A helical minibinder for a SnoaL-like protein from Pedobacter

An exposed patch of β-sheet poses a mixed chemical problem: its nonpolar side chains invite burial, while the charges and backbone groups around them need partners if they are to give up water. The SnoaL-like protein from Pedobacter presents such a site, made of strands and an adjoining loop, and its partner here is a 73-residue minibinder. All structures and effects on binding are computed predictions, not measurements.

Target sequence: MNLPDLISAFVKAENDYEIDAYVACFTPDAVVFDEGKNHQGRNQIKTWKEETNEKYHTVMEPIEYSGYDDMGKLSAMISGTFEGSPILFSFQFKFADGLIQSLKITN

Starting binder: SPSYRSPEQEEIVASLLEKMERKPDPEAERAYERFLRVDRELVEAGADPRTARAELNRAFLEFVRAVPAAQEQ

Computed backbone of the complex, before any changes:
Amino acid sequence: MNLPDLISAFVKAENDYEIDAYVACFTPDAVVFDEGKNHQGRNQIKTWKEETNEKYHTVMEPIEYSGYDDMGKLSAMISGTFEGSPILFSFQFKFADGLIQSLKITN
Amino acid sequence: SPSYRSPEQEEIVASLLEKMERKPDPEAERAYERFLRVDRELVEAGADPRTARAELNRAFLEFVRAVPAAQEQ
């Protein structure tokens, strides 16, 4: 499966638990929407990722990616220590300046 | 519905089946048949939705892994 370089870096950072690399995939003012909550800016995104990594010990396996214009959608299987693992999630991206400006995570 | 498959899974399955038609693979075909069987058996058993979806997702992933990547040319 061919992933854009940015998305490949995003997946690798997630699976390597490299928080700084993960956050670097985002614009400084980016927003992550997950579980009905917004995480605005790199500092909040960093805190959110630290908490979810510690709580769930997730592993992401990309399944399918489609992109058009400044948007993209990644379907990935997420495994972790949560009940009901694994879950198929949709990652909907909006890009700006070669980075992630917005990410919406749904299942 | 008599299925635990999600709409997103159905879209991905359709794409994989198209690839399999172009490049038949017995391992991929067996994994697809298992995925359908697991779904059917979970529905028939009235399995708990969270547990059933997790089990189906594991069979789904095995199917995805069994389909060779399409060549871009």

The binder lays helix 3 across the site, with Phe60, Leu61 and Val64 over the nonpolar patch formed by target Ile63 and Met77. From helix 1, binder Ile12 also meets target Ile63, and binder Glu8 hydrogen-bonds to target Ser75. Each round mutates the binder and compares it with the parent sequence, meaning the best design so far.

Round 1 tests Arg50Glu+Arg65His, both in helix 3. Arg50 lies against target Glu83 and Gly84, forming a salt bridge with the former, and Arg65 pairs with target Glu61. Against the parent sequence, predicted binding is a tie, and neither mutation is kept. Glu50 sits near the like charge of Glu83 but hydrogen-bonds to the Gly84 backbone, His65 touches and hydrogen-bonds to Glu61, and binder Phe60 leaves target Ile63. The new hydrogen bonds may offset the lost salt bridges.

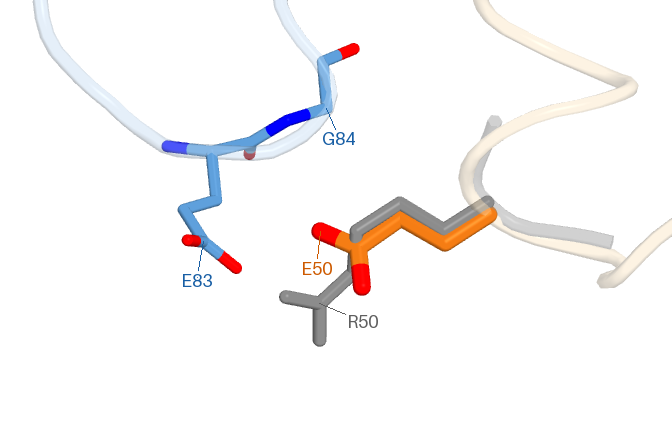
Arg50Glu beside target Glu83 and Gly84, with the old side chain gray, the new one orange and target residues blue. Here and below, any dashes link polar atoms that lie close in one sampled model; some don't hold up in repeat predictions, and the text doesn't count them.

Round 2 makes Ala54Thr in helix 3, where alanine rests on Gly84 of the target loop. This variant's predicted binding is far weaker than that of the parent sequence. It has no reliable placement on the target. Glycine lets a partner approach its backbone closely, so a branched threonine probably lacks room.

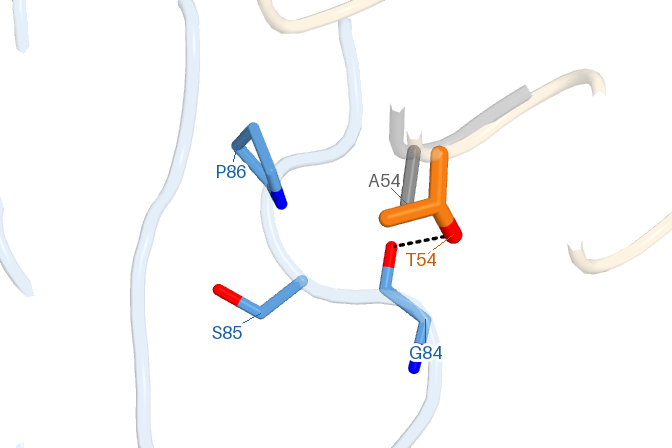
Ala54Thr with target Gly84, Ser85 and Pro86.

Round 3 introduces Asn57Phe. This helix 3 asparagine touches target Met77 and hydrogen-bonds to the backbone of target Pro86. With the mutation applied, binding is expected to be greatly reduced. No dependable complex emerges, plausibly because the phenyl ring adds bulk and cannot replace the amide's hydrogen bond.

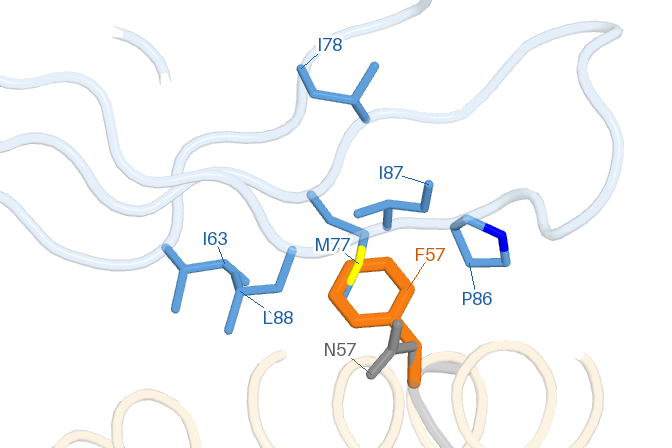
Asn57Phe, overlaid on the earlier design's pose, with target Ile63, Met77, Ile78, Pro86, Ile87 and Leu88.

Round 4 assesses Val64Ile, at a helix 3 contact with target Ile63. The modelled binder underperforms the parent sequence by a wide margin. Ile64 still meets Ile63, but binder Phe60 no longer does. The extra carbon may crowd the patch, although Phe60 loses the same contact without net cost in round 1, so the contacts do not fully explain the drop.

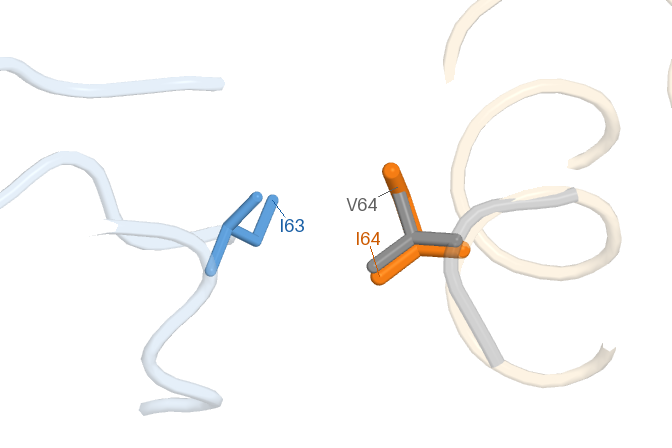
Val64Ile with target Ile63.

Round 5 tries Arg65Tyr, replacing the salt-bridge partner of target Glu61. With this mutation built in, the target is predicted to find the binder a much looser partner. The bound arrangement becomes uncertain. Lost charge seems an incomplete explanation, since histidine is tolerated here alongside Arg50Glu; the larger tyrosine ring may be unable to engage Glu61 at a suitable angle.

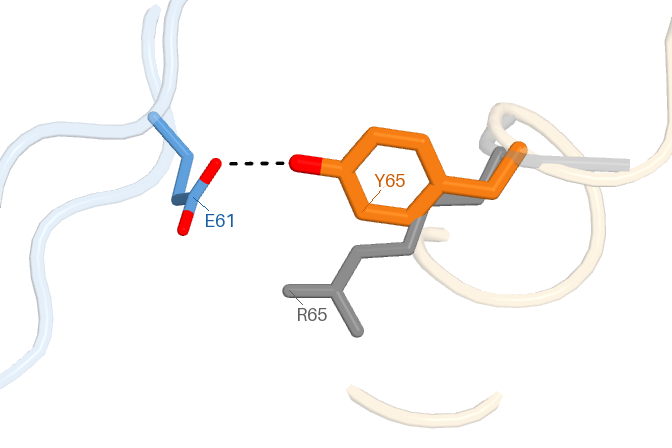
Arg65Tyr with target Glu61.

Round 6 makes Leu61Tyr in helix 3, where leucine lies against target Glu61 and Met77. In computed binding, the advantage goes heavily to the parent sequence. The variant cannot be placed with confidence, which suggests that a long, rigid phenol fits poorly in the space leucine fills.

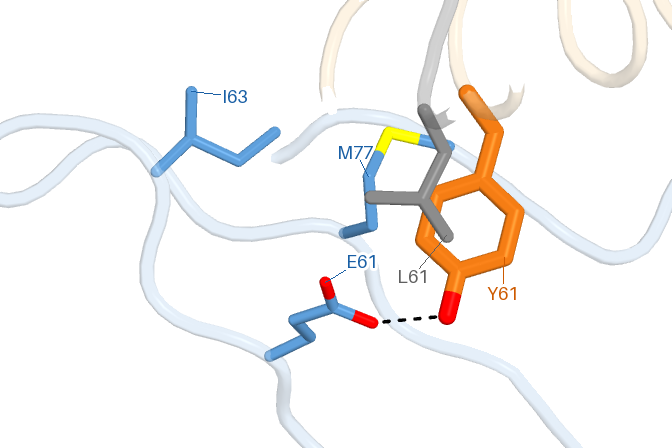
Leu61Tyr with target Glu61, Ile63 and Met77.

Round 7 examines Glu72Asp, at the end of helix 3, where glutamate hydrogen-bonds to target Asn2. The variant's predicted binding is on par with that of the parent sequence, which stays unchanged. The shorter aspartate gives up that bond and only grazes target Met1, so this peripheral hydrogen bond appears to be worth little.

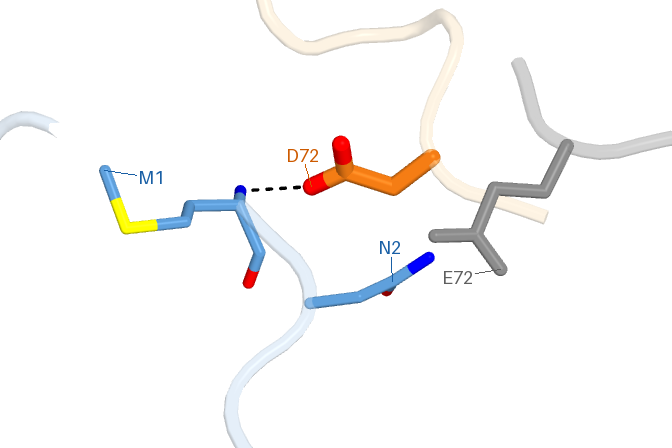
Glu72Asp, with the old binder overlaid on the new pose, near target Met1 and Asn2.

Round 8 applies Leu61Val to the leucine that contacts target Glu61 and Met77. With valine in place, modelled binding is sharply reduced. No well-defined complex results. Valine is shorter and less suited to a helix; taken with the tyrosine result, this suggests that the position depends on leucine's reach and shape.

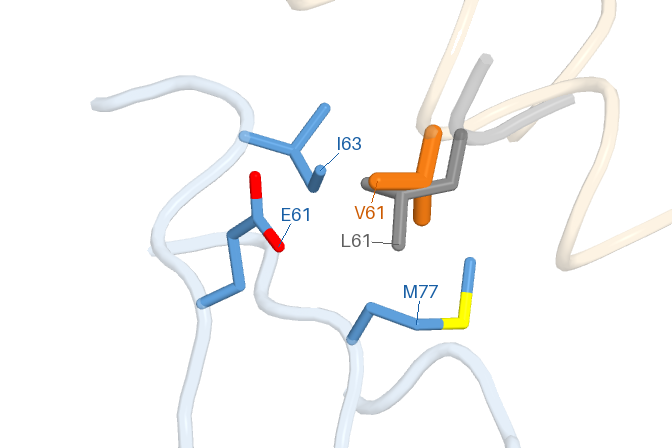
Leu61Val with target Glu61, Ile63 and Met77.

Round 9 assesses Gln9Met in helix 1, where glutamine leans on target Leu88. The binder is predicted to outperform the parent sequence, and Met9 is carried forward. Methionine itself only brushes Leu88. Elsewhere, binder Ser15 gains a hydrogen bond to target Glu64, binder Asn57 settles against target Pro86, and binder Phe60 trades target Ile63 for Leu88. The benefit may therefore come from a small resettling of the whole interface.

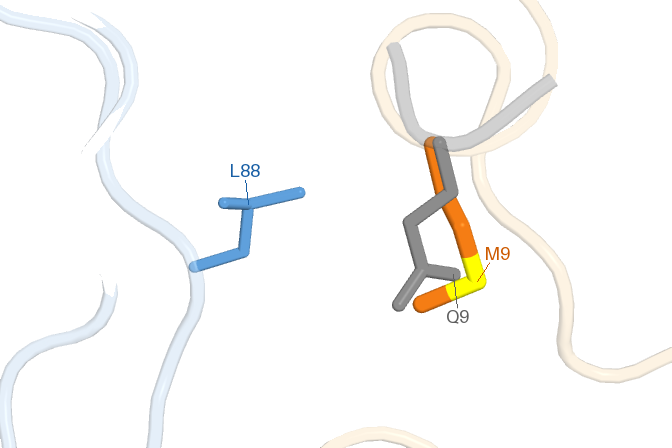
Gln9Met with target Leu88.

Round 10 combines Ser15Arg+Glu72Ala. Ser15, in helix 1, hydrogen-bonds to target Glu64, while Glu72 has no lasting contact in the current parent sequence. The target is expected to find this variant a tighter partner, and both mutations are kept. Arg15 lies along Glu64 and forms a salt bridge with it, Ala72 touches target Met1, and binder Leu61 gains contact with target Ile63. The ion pair is an attractive explanation, but this round cannot divide the credit.

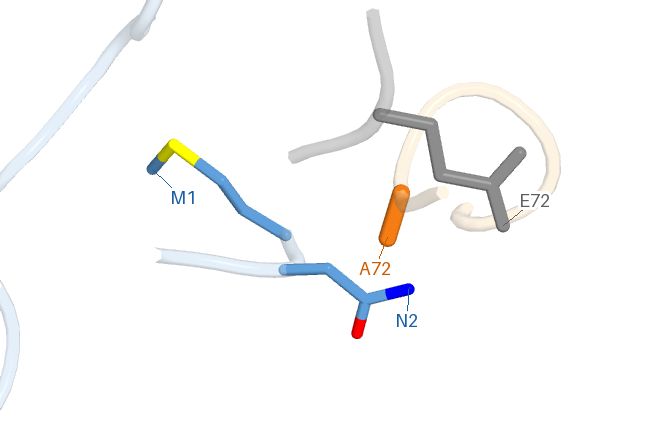
Glu72Ala with target Met1 and Asn2.

Round 11 makes Ala54Trp, at the alanine facing target Gly84. Set against the variant, the parent sequence has a large predicted advantage. The mutant finds no convincing bound position. As with threonine, the likely cause is too little space between the binder helix and the target loop.

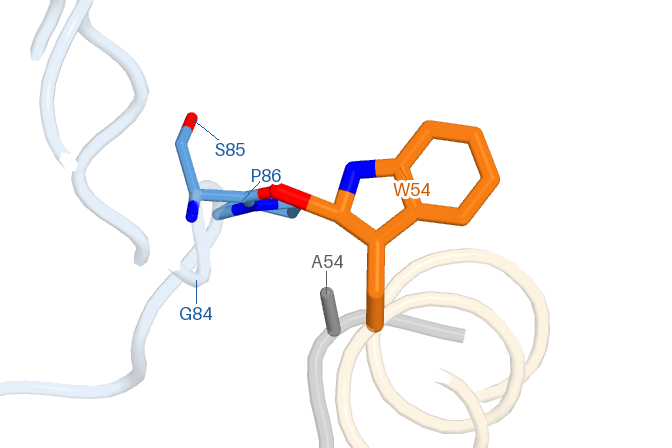
Ala54Trp with target Gly84, Ser85 and Pro86.

Round 12 examines Arg58Tyr in helix 3, where arginine hydrogen-bonds to the backbone of target Ser85 and rests against target Pro86. This variant's computed binding is far weaker than that of the parent sequence. Tyrosine keeps the proline contact but loses the hydrogen bond, implying that covering the loop is no substitute for bonding to its backbone.

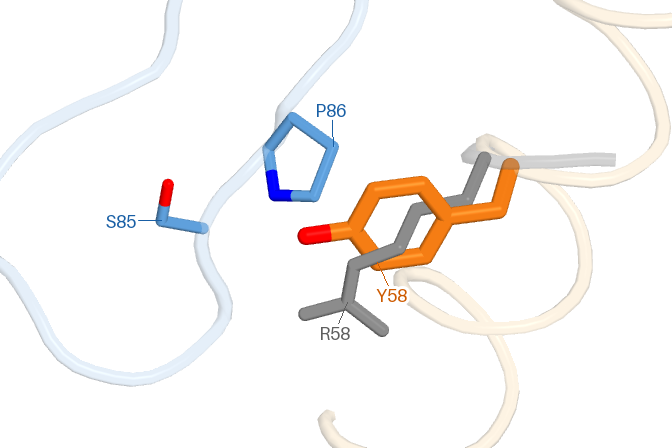
Arg58Tyr with target Ser85 and Pro86.

Round 13 introduces Arg15Ile, at the arginine that touches and ion-pairs with target Glu64. With this mutation applied, predicted binding is reduced. Isoleucine still touches Glu64 but cannot pair with its charge, and a new salt bridge from binder Glu11 to target Lys73 does not make up the difference. This supports a contribution from the Arg15 ion pair itself.

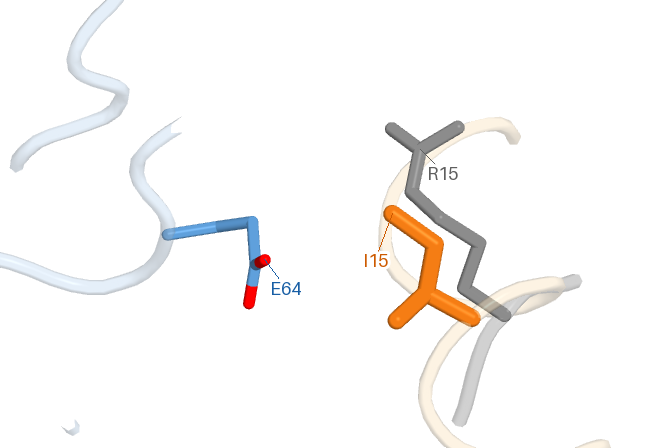
Arg15Ile with target Glu64.

Round 14 assesses Arg58Leu+Leu61His. Arg58 engages target Ser85 and Pro86, and Leu61 now contacts target Glu61 and Ile63. The binder is predicted to fall far short of the parent sequence. Its position on the target is unresolved. One mutation removes a hydrogen-bond donor and the other puts a polar ring on a largely nonpolar patch, so either or both could be responsible.

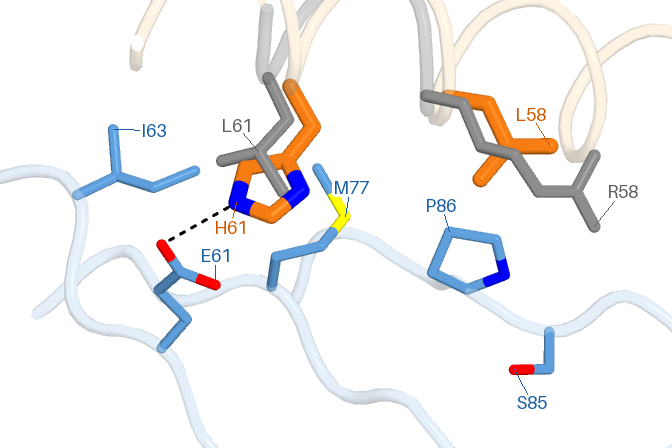
Arg58Leu+Leu61His with target Glu61, Ile63, Met77, Ser85 and Pro86.

Round 15 tests Arg15Lys+Asn57Leu. Arg15 pairs with target Glu64, while Asn57 meets target Met77 and the Pro86 backbone. So altered, the binder is expected to be a much looser partner for the target. No trustworthy contacts can be read. Lysine preserves the charge, whereas leucine's side chain cannot hydrogen-bond, making position 57 the likelier cause, though neither mutation is tested alone.

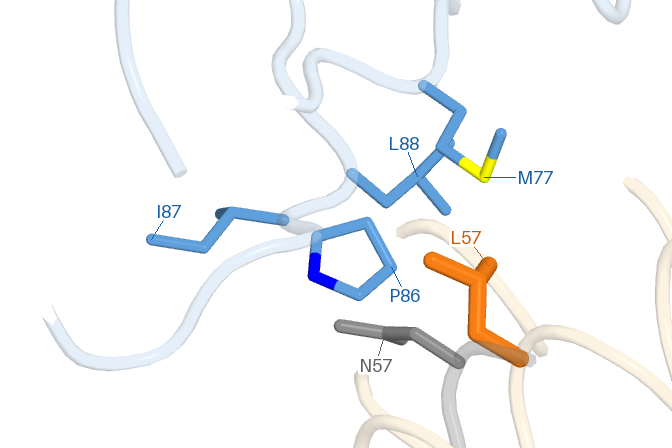
Asn57Leu with target Met77, Pro86, Ile87 and Leu88.

Round 16 makes Asn57Trp+Arg58Val, at the neighbors that hydrogen-bond to the target backbone at Pro86 and Ser85, respectively. The modelled comparison strongly favors the parent sequence. The variant has no settled binding mode. Loss of those backbone bonds would fit the earlier results at both positions, although the changes in size may also matter.

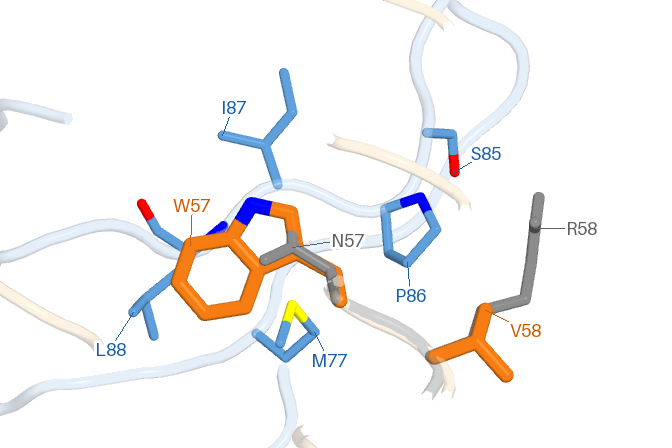
Asn57Trp+Arg58Val, overlaid on the earlier design's pose, with target Met77, Ser85, Pro86, Ile87 and Leu88.

Round 17 examines Pro68Arg, late in helix 3, where proline makes no consistent contact with the target. The variant's predicted binding is stronger than that of the parent sequence, and the mutation is kept. Arg68 hydrogen-bonds to the backbone of target Pro62 and Ile63, while binder Phe60 regains contact with Ile63 and binder Leu61 loses it. The long side chain probably helps by reaching available carbonyls on the strand, and removing proline may also steady the helix.

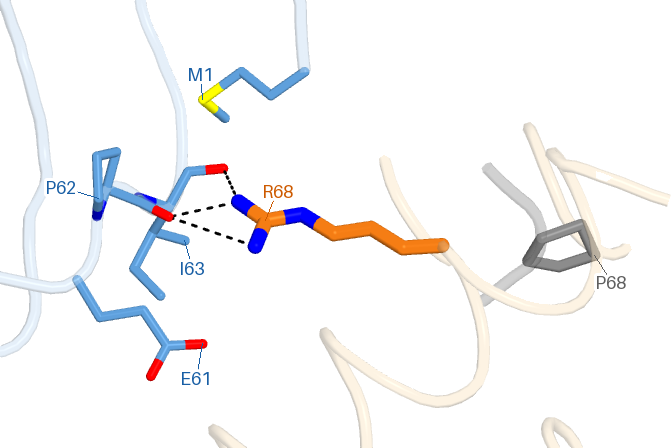
Pro68Arg with target Met1, Glu61, Pro62 and Ile63.

The best design overall carries Gln9Met+Ser15Arg+Pro68Arg+Glu72Ala. Its predicted binding is far better than that of the starting binder, and its interface is modelled with confidence.

Final binder: SPSYRSPEMEEIVARLLEKMERKPDPEAERAYERFLRVDRELVEAGADPRTARAELNRAFLEFVRAVRAAQAQ

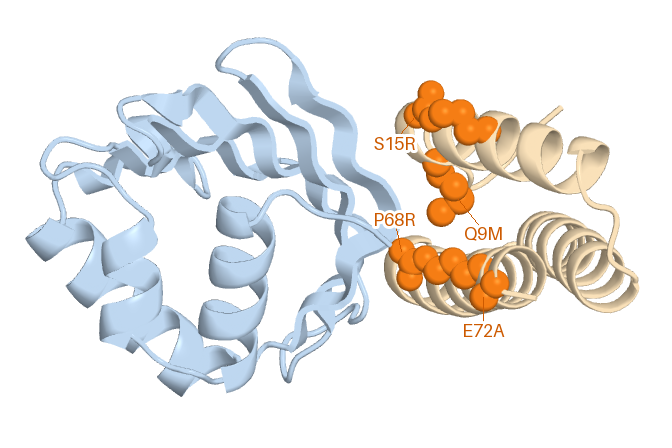
The final complex, with the target pale blue, the binder pale orange and side chains that differ from the start shown as orange spheres.

For this target, the predictions favor a closely fitted nonpolar center. Binder Ile12, Phe60, Leu61 and Val64 together cover target Ile63, Met77 and Leu88, and a small Ala54 sits against target Gly84. Around that center they favor side chains that hydrogen-bond to the target backbone: Asn57 to Pro86, Arg58 to Ser85, and Arg68 to Pro62 and Ile63. The roles of binder Ile12 and Phe60, and of Glu8 at target Ser75, rest on modelled contacts alone.

At the acidic rim, the predictions favor binder Arg15 opposite target Glu64. The salt bridges from binder Arg50 and Arg65 to target Glu83 and Glu61 appear more negotiable, at least when replaced together by hydrogen-bonding residues. Binder Met9 and Ala72 are retained without being steady contacts in the final complex. The changes to avoid in the binder are larger residues at 54, aromatic or aliphatic replacements at 57 and 58, valine or tyrosine at 61, isoleucine at 15 or 64, and tyrosine at 65.